User: The target is a putative pterin-4-alpha-carbinolamine dehydratase from Pontibacillus: MSTLSQTEIKQKHEDIPQWEVKDEVEIERVYTFAQYKDGLEFVQQIGTIADEKDHHPSIRLEYKEVIVALTSHDVGGLTNRDFDLAQRFDEVYENRK

The starting binder is an antibody Fv: VH: QVQLQESGPGLVKPSETLSLTCTVSGFSITEYFWHWVRQAPGKGLEWLGVILPSGRTYYNTPFTSRLTISVDTSKNQFSLKLSSVTAADTAVYYCARRLSHYLDHWGQGTLVTVSS VL: EIVLTQSPDFQSVTPKEKVTITCRASQSIGYDLHWYQQKPDQSPKLLIKHTSELASGIPSRFSGSGSGTDFTLTINSLEAEDAATYYCQQYNNHMITFGQGTKLEIK

The predicted pose of the binder on its target:
Amino acid sequence: MSTLSQTEIKQKHEDIPQWEVKDEVEIERVYTFAQYKDGLEFVQQIGTIADEKDHHPSIRLEYKEVIVALTSHDVGGLTNRDFDLAQRFDEVYENRK
Amino acid sequence: QVQLQESGPGLVKPSETLSLTCTVSGFSITEYFWHWVRQAPGKGLEWLGVILPSGRTYYNTPFTSRLTISVDTSKNQFSLKLSSVTAADTAVYYCARRLSHYLDHWGQGTLVTVSS
Amino acid sequence: EIVLTQSPDFQSVTPKEKVTITCRASQSIGYDLHWYQQKPDQSPKLLIKHTSELASGIPSRFSGSGSGTDFTLTINSLEAEDAATYYCQQYNNHMITFGQGTKLEIK
């Protein structure tokens, strides 16, 4: 497995436009919630998915926000796994609305 | 709740442009990915194309010279134009929303017949 | 382009029987394979996402399995209302393709 090129990152980013691409090595999104408990439940859901895929984000739970960051540490950059997982997290967020 | 509804003429003459609009309620058109899919009578589903939140489009290869998908944010609508139609373009046309990699909401479909 | 080939094209089935439909991809697509049900004169409806995850409101008699190039939709104890055409679908780089469809009829 190898890191994605700049062109590939740009194309993959089109599927997750609310995520920020940082230095071509990391993607990050801030999810917002009306209540702390909703963010906590979201963390549990995405954590379960991460375990199933054996690929884990950085997660920070704040009062009404959850900040999620993804990179492929084993290759030192972004891979398809990062973008696929980000789309799954966006799917969870959408279904909670 | 999300609802999608196709509208446009049911009859189009050969060589003219087929034009359809999908009206979306329940979601902002600028937040999601919007697809057109068609189905000729008695045939399978054929993907036509998508418009992204950025306004960028991707079209199925056979249609790249004839197909235009566009959005009207003020009306919360997206549209299909297919130029130079023939009888082979007779089909039920569906609009759909993509979530992740699948189409989770579909319009009811509208039949367009290409006939002289 | 990734081609999805379904088997069979058509099957006549008896209620309460187990029905298996397959979808084969021309190259590996991991688990990124989705299924739709289309009843006569209706729009397609999402049935299964990501190979095996039931869409909201879909009865547990439906299940999906597979990975890579070979995928299976199973209907355990078929009901009369399951008479429909079933399509598999994949996504690659903003492009979607469907299988040709499998029509199930009740005997």

Where do they meet?

Model: The structures and binding effects here are all computed rather than measured, reflecting how a structure prediction model judges the interface. Numbering is sequential along each chain.

The site is mostly helical and rich in acidic residues. On one side, target E14 and D15 form salt bridges with heavy-chain R56 and R98, respectively, among several aromatic side chains. On the other, target E91 pairs with light-chain K49 and target E94 with heavy-chain R97, while target Q87 and R88 add further contacts.

User: What does heavy-chain H101Q do in the first round?

Model: Heavy-chain H101, in CDR-H3, lies against target Q87 and hydrogen-bonds to it. The substitution is expected to help, and it becomes the running best.

Glutamine only grazes target Q87. Heavy-chain S100 gains a hydrogen bond to target E91, while heavy-chain Y58 loses its packing against target E14. A flexible side chain may let the loop settle better, though the contacts give no clear explanation.

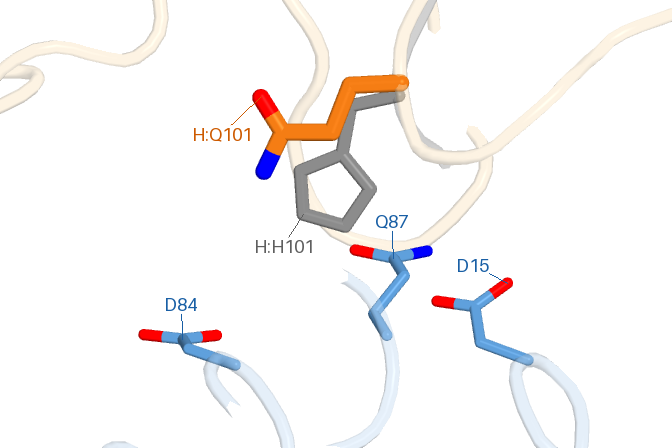
Heavy-chain H101Q is shown near target D15, D84 and Q87, with the old side chain gray, the new one orange and target residues blue. Here and below, any dashes link polar atoms that lie close in one sampled model; only those that persist from model to model count as bonds in the text.

User: How about heavy-chain F33R, R98H and S100L together?

Model: Heavy-chain F33, in CDR-H1, rests against target D15 and P17. In CDR-H3, R98 pairs with target D15, and S100 hydrogen-bonds to target E91 and, through a backbone contact, Q87. This variant is predicted to bind far worse.

No reliable placement emerges, so its contacts cannot be read. Histidine is a shorter, mostly neutral partner for aspartate, and leucine lacks serine's hydroxyl, but any of the substitutions could be responsible.

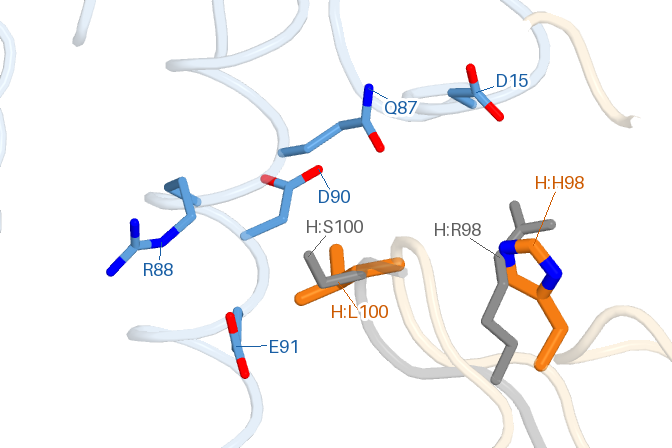
Heavy-chain S100L and R98H are shown with target D15, Q87, R88, D90 and E91.

User: And heavy-chain Y58L with light-chain E53W?

Model: Heavy-chain Y58, in CDR-H2, hydrogen-bonds to target E14. Light-chain E53, in CDR-L2, forms a salt bridge with target R88 but sits near the like charge of target E91. The pair is expected to hurt badly.

Leucine makes no lasting contact, and tryptophan merely brushes target E52 and R88. Losing the polar interactions probably outweighs any relief from charge repulsion.

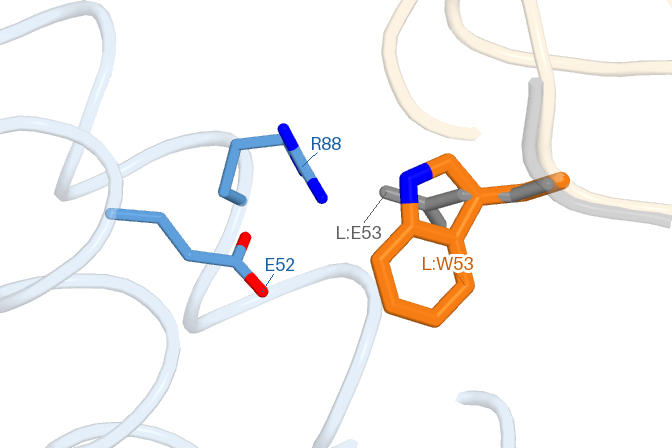
Light-chain E53W is shown with target E52 and R88.

User: What happens with heavy-chain L52Y and light-chain N92Y?

Model: Heavy-chain L52, in CDR-H2, leans on target E14, while light-chain N92, in CDR-L3, has no consistent target contact. The variant is predicted to bind better, and both substitutions join the running best.

Heavy-chain Y52 covers target E14 and D15 and hydrogen-bonds to the latter. Heavy-chain Y58 regains its packing against target E14, although light-chain H94 loses a hydrogen bond to target D15. Light-chain Y92 stays off the target. Heavy-chain Y52, offering both a ring and a donor for a carboxylate, seems the likelier contributor, but neither substitution is tested alone.

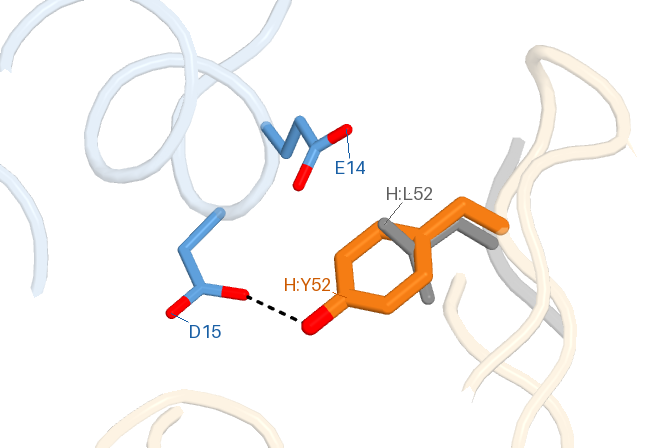
Heavy-chain L52Y is shown with target E14 and D15.

User: What about heavy-chain F33H with light-chain G30D?

Model: Heavy-chain F33 now rests against target D15, and light-chain G30, in CDR-L1, makes no stable contact. This combination is expected to hurt, so it is not kept.

Histidine still touches target D15, and the aspartate forms a salt bridge with target K53. The contacts alone do not explain the decline.

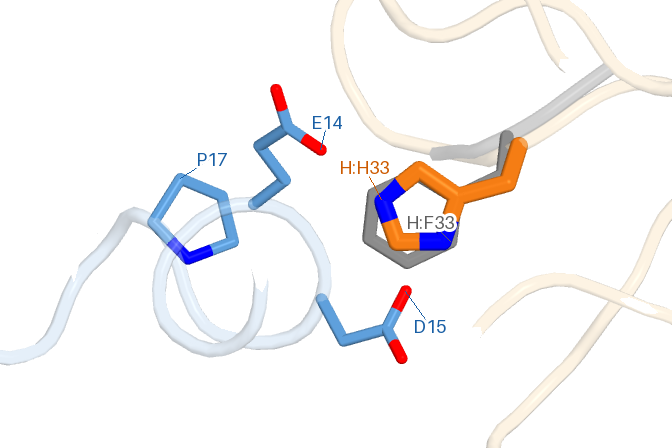
Heavy-chain F33H is shown with target E14, D15 and P17.

User: And heavy-chain F33H by itself?

Model: With only that phenylalanine beside target D15 replaced, the design is predicted to bind far worse than the running best.

Histidine again keeps the contact, so the difference may lie in its smaller, more polar ring, which could fit the site or support neighboring loops less well. This points to heavy-chain F33H as the liability in the previous round.

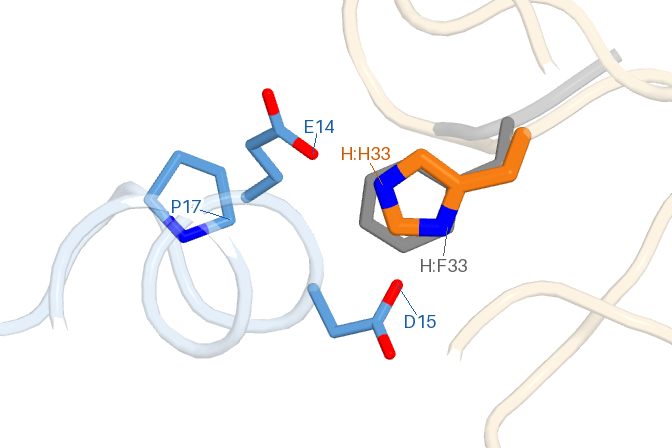
Heavy-chain F33H alone is shown beside target E14, D15 and P17.

User: And light-chain G30D by itself?

Model: The glycine has no regular partner on the target. Replacing it is expected to make little difference, and the running best stands.

Here the aspartate forms no lasting contact, so its salt bridge to target K53 appears to depend on context. It may soften the damage from heavy-chain F33H without offering a gain alone.

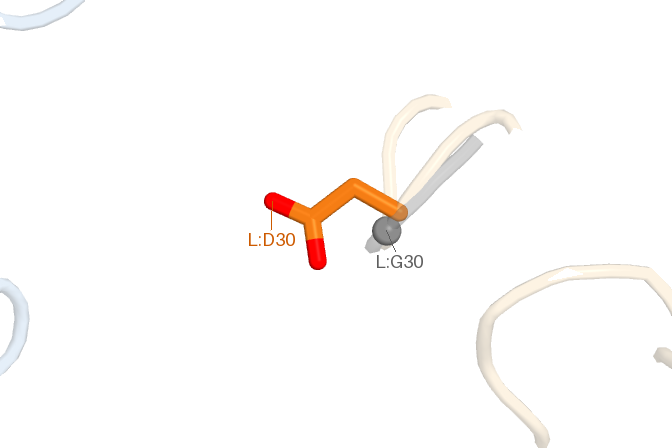
Light-chain G30D is shown with no target residue close enough to draw.

User: What do heavy-chain R98Q and L99I do?

Model: Heavy-chain R98 pairs with target D15, while its neighbor L99 lies against target E91 and E94. These substitutions are expected to hurt greatly.

The antibody docks differently, with glutamine just reaching target P17 and isoleucine making no sustained contact. This stretch of CDR-H3 spans both sides of the site, so removing its charge, branching a side chain close to the backbone, or both may unsettle the arrangement.

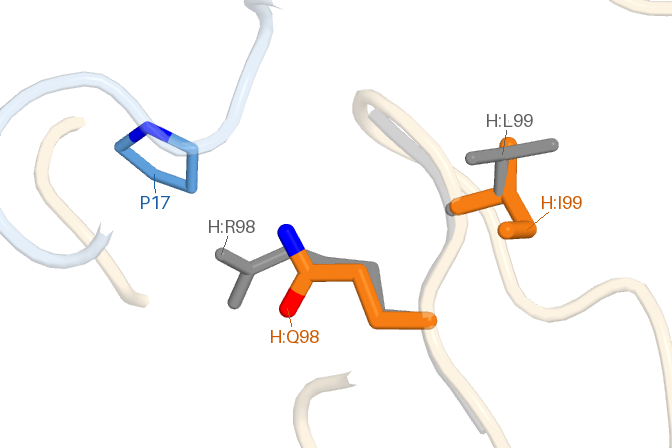
Heavy-chain L99I and R98Q are shown with target P17, the old binder laid onto the new pose.

User: How do heavy-chain F33W and R97K fare?

Model: Heavy-chain F33 touches target D15, and R97, in CDR-H3, forms a salt bridge with target E94. The variant is predicted to bind much worse.

Tryptophan lies against target E14 and hydrogen-bonds to its backbone. Heavy-chain Y52 gives up target E14 and D15 for P17, and the lysine does not engage the target despite keeping the charge. The larger ring may crowd heavy-chain Y52, and lysine may lack arginine's reach, but their effects cannot be separated.

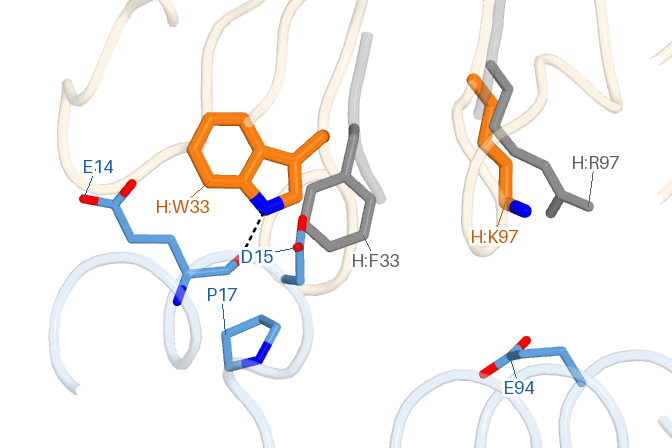
Heavy-chain F33W and R97K are shown with target E14, D15, P17 and E94.

User: What about heavy-chain F33K?

Model: This exchanges the ring against target D15 for a flexible, positive side chain. It is expected to hurt.

Lysine keeps the packing and hydrogen-bonds to the backbone of target D15, but forms no salt bridge. Even beside an acidic residue, phenylalanine's shape and nonpolar surface seem to matter more than opposite charge.

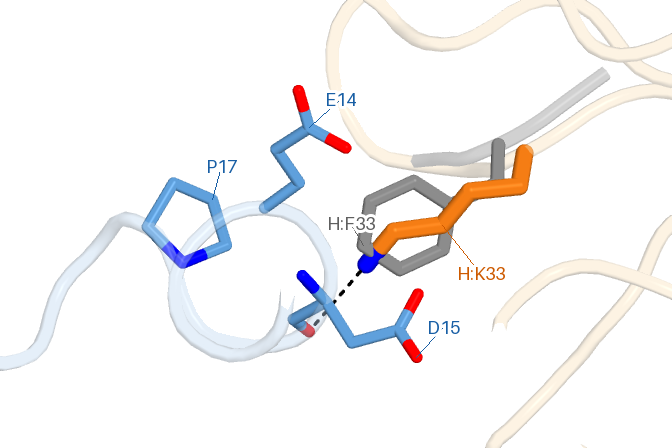
Heavy-chain F33K is shown with target E14, D15 and P17.

User: What comes of light-chain G30D, H50Y and E53D together?

Model: Light-chain G30 has no stable contact. In CDR-L2, H50 rests on target R88 and hydrogen-bonds to target E91, while E53 pairs with target R88 close to the negative charge of target E91. This design is predicted to bind better and becomes the running best.

Light-chain D30 bridges to target K53, light-chain Y50 lies across target R88 and E91, and light-chain D53 only skims target R88. Heavy-chain Q101 and Y102 gain hydrogen bonds to target Q87 and N95, respectively. In exchange, heavy-chain R97 loses its salt bridge, and target E91 loses packing from heavy-chain L99 and a hydrogen bond from heavy-chain S100. Broader ring packing and less repulsion from the shorter acid may explain the gain, but the credit belongs to the combination.

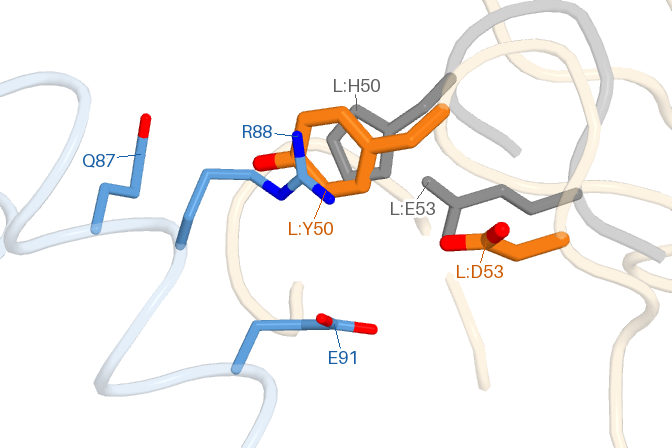
Light-chain H50Y and E53D are shown with target Q87, R88 and E91.

User: How about heavy-chain Y32Q, Y52F and Y58R?

Model: Each tyrosine supplies packing and a hydrogen bond: heavy-chain Y32, in CDR-H1, to target E94, heavy-chain Y52 to target D15, and heavy-chain Y58 to target E14. Predicted binding is about the same, so the running best is unchanged.

Glutamine and arginine make no persistent contact, and phenylalanine retains only packing against target E14. However, heavy-chain F33 and P53 now meet target P17, and heavy-chain S54 hydrogen-bonds to target E14. These gains may offset the losses.

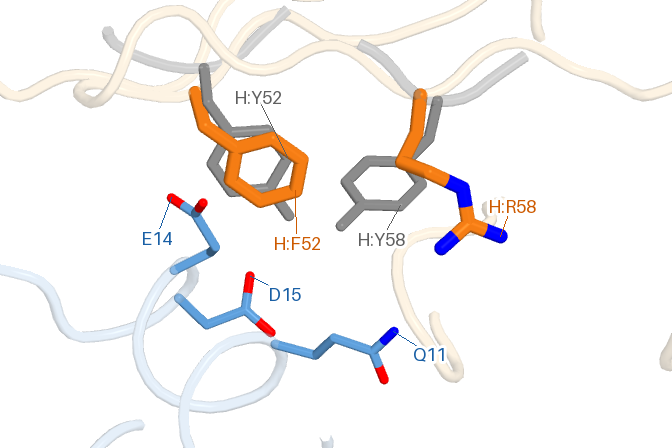
Heavy-chain Y52F and Y58R are shown with target Q11, E14 and D15.

User: And heavy-chain F33L and L99V with light-chain D32S?

Model: Heavy-chain F33 and L99 rest against target D15 and E94, respectively, and light-chain D32, in CDR-L1, grazes target K53. The set is expected to hurt severely.

The new leucine scarcely reaches target D15, valine still touches target E94, and serine has no regular contact. Heavy-chain Y102 also loses its hydrogen bond to target N95. Poorer packing at heavy-chain position 33 would fit earlier rounds, although this round does not isolate it.

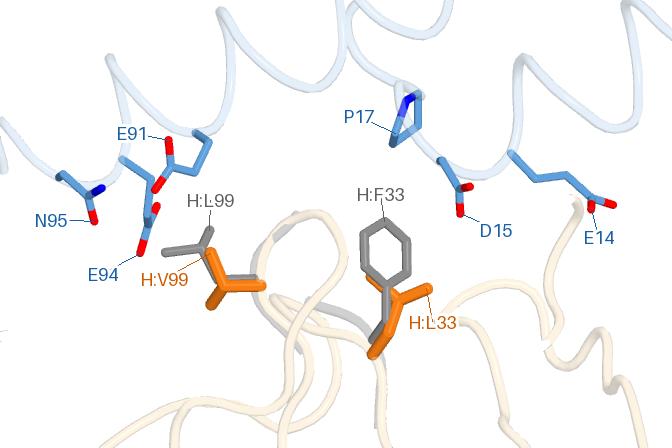
Heavy-chain L99V and F33L are shown with target E14, D15, P17, E91, E94 and N95.

User: What about heavy-chain L99H with light-chain K49Q and Y91P?

Model: Heavy-chain L99 touches target E94, and light-chain K49, a framework residue, pairs with target E91. Light-chain Y91, in CDR-L3, lies against target D15 and hydrogen-bonds to it. The variant is predicted to bind far worse.

Its position on the target is too uncertain to assign contacts. Glutamine removes a charge, and proline removes an aromatic hydrogen-bond donor while constraining the backbone, so both sides of the site may suffer at once.

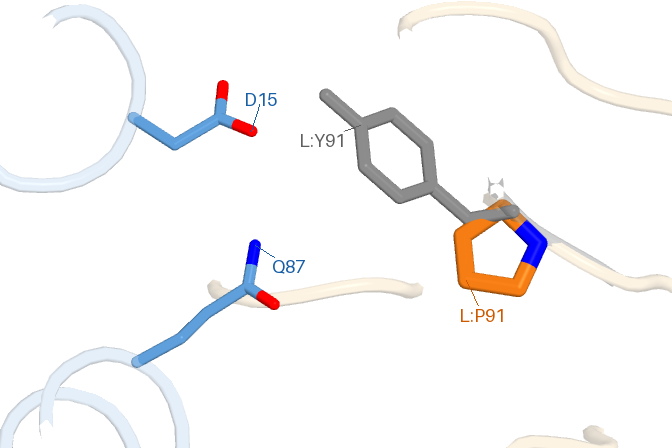
Light-chain Y91P is shown with target D15 and Q87, the variant laid onto the earlier design's pose.

User: What does heavy-chain Y58W do?

Model: Heavy-chain Y58 sits against target E14 and hydrogen-bonds to it. The substitution is expected to hurt.

Tryptophan rests on target Q11 instead. Its bulkier ring, lacking tyrosine's hydroxyl, probably cannot present a donor to the glutamate in the same way.

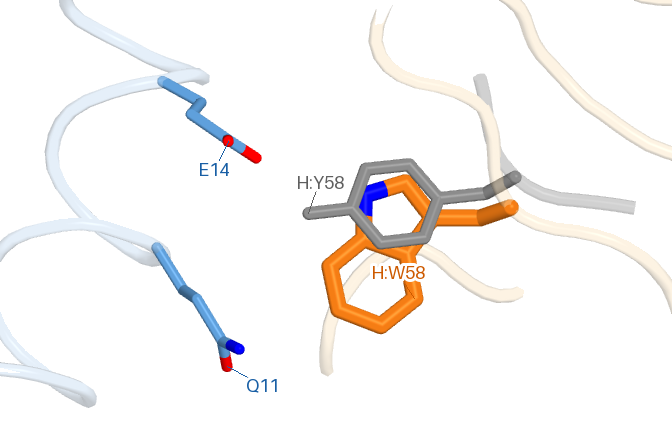
Heavy-chain Y58W is shown with target Q11 and E14.

User: Which design is best overall?

Model: It carries heavy-chain L52Y and H101Q with light-chain G30D, H50Y, E53D and N92Y: VH: QVQLQESGPGLVKPSETLSLTCTVSGFSITEYFWHWVRQAPGKGLEWLGVIYPSGRTYYNTPFTSRLTISVDTSKNQFSLKLSSVTAADTAVYYCARRLSQYLDHWGQGTLVTVSS VL: EIVLTQSPDFQSVTPKEKVTITCRASQSIDYDLHWYQQKPDQSPKLLIKYTSDLASGIPSRFSGSGSGTDFTLTINSLEAEDAATYYCQQYYNHMITFGQGTKLEIK

It is predicted to bind far better than the starting antibody, and its interface is modelled with confidence.

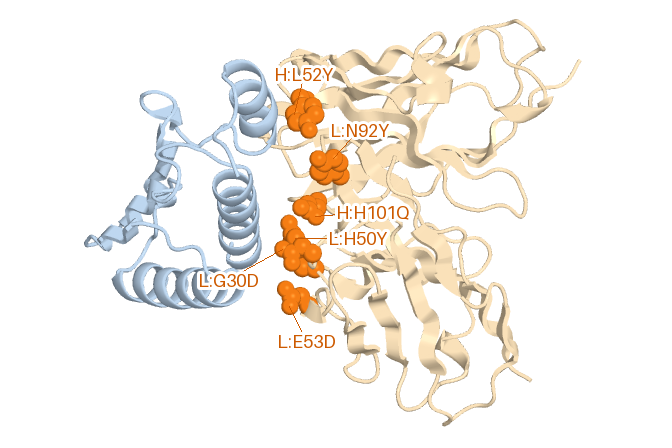
The whole final complex is shown with the target pale blue, the binder pale orange and side chains that differ from the start as orange spheres.

User: So what does this target want from a binder?

Model: The predictions favor well-placed positive charges surrounded by aromatic packing and hydrogen-bond donors. At target E14 and D15, that means heavy-chain R56 and R98 for salt bridges, supported by heavy-chain F33, Y52 and Y58 and light-chain Y91 and H94.

Across target Q87 to N95, they favor light-chain K49 for charge, light-chain Y50 and heavy-chain L99 and S100 for packing, and heavy-chain Y32, Q101 and Y102 for hydrogen bonds. The short acids at light-chain positions 30 and 53 are supported only in combination with light-chain Y50.

The predictions argue most consistently against replacing heavy-chain F33: histidine and lysine fare worse alone, as do arginine, tryptophan and leucine in combinations. Changes at heavy-chain R98 and L99 are also disfavored, though only tested alongside others. The tyrosines at heavy-chain positions 32, 52 and 58 can be exchanged together without a clear predicted cost, apparently because other contacts compensate, but tryptophan at heavy-chain position 58 is best avoided. On this acidic surface, extra bulk or positive charge is not expected to help unless it also fits.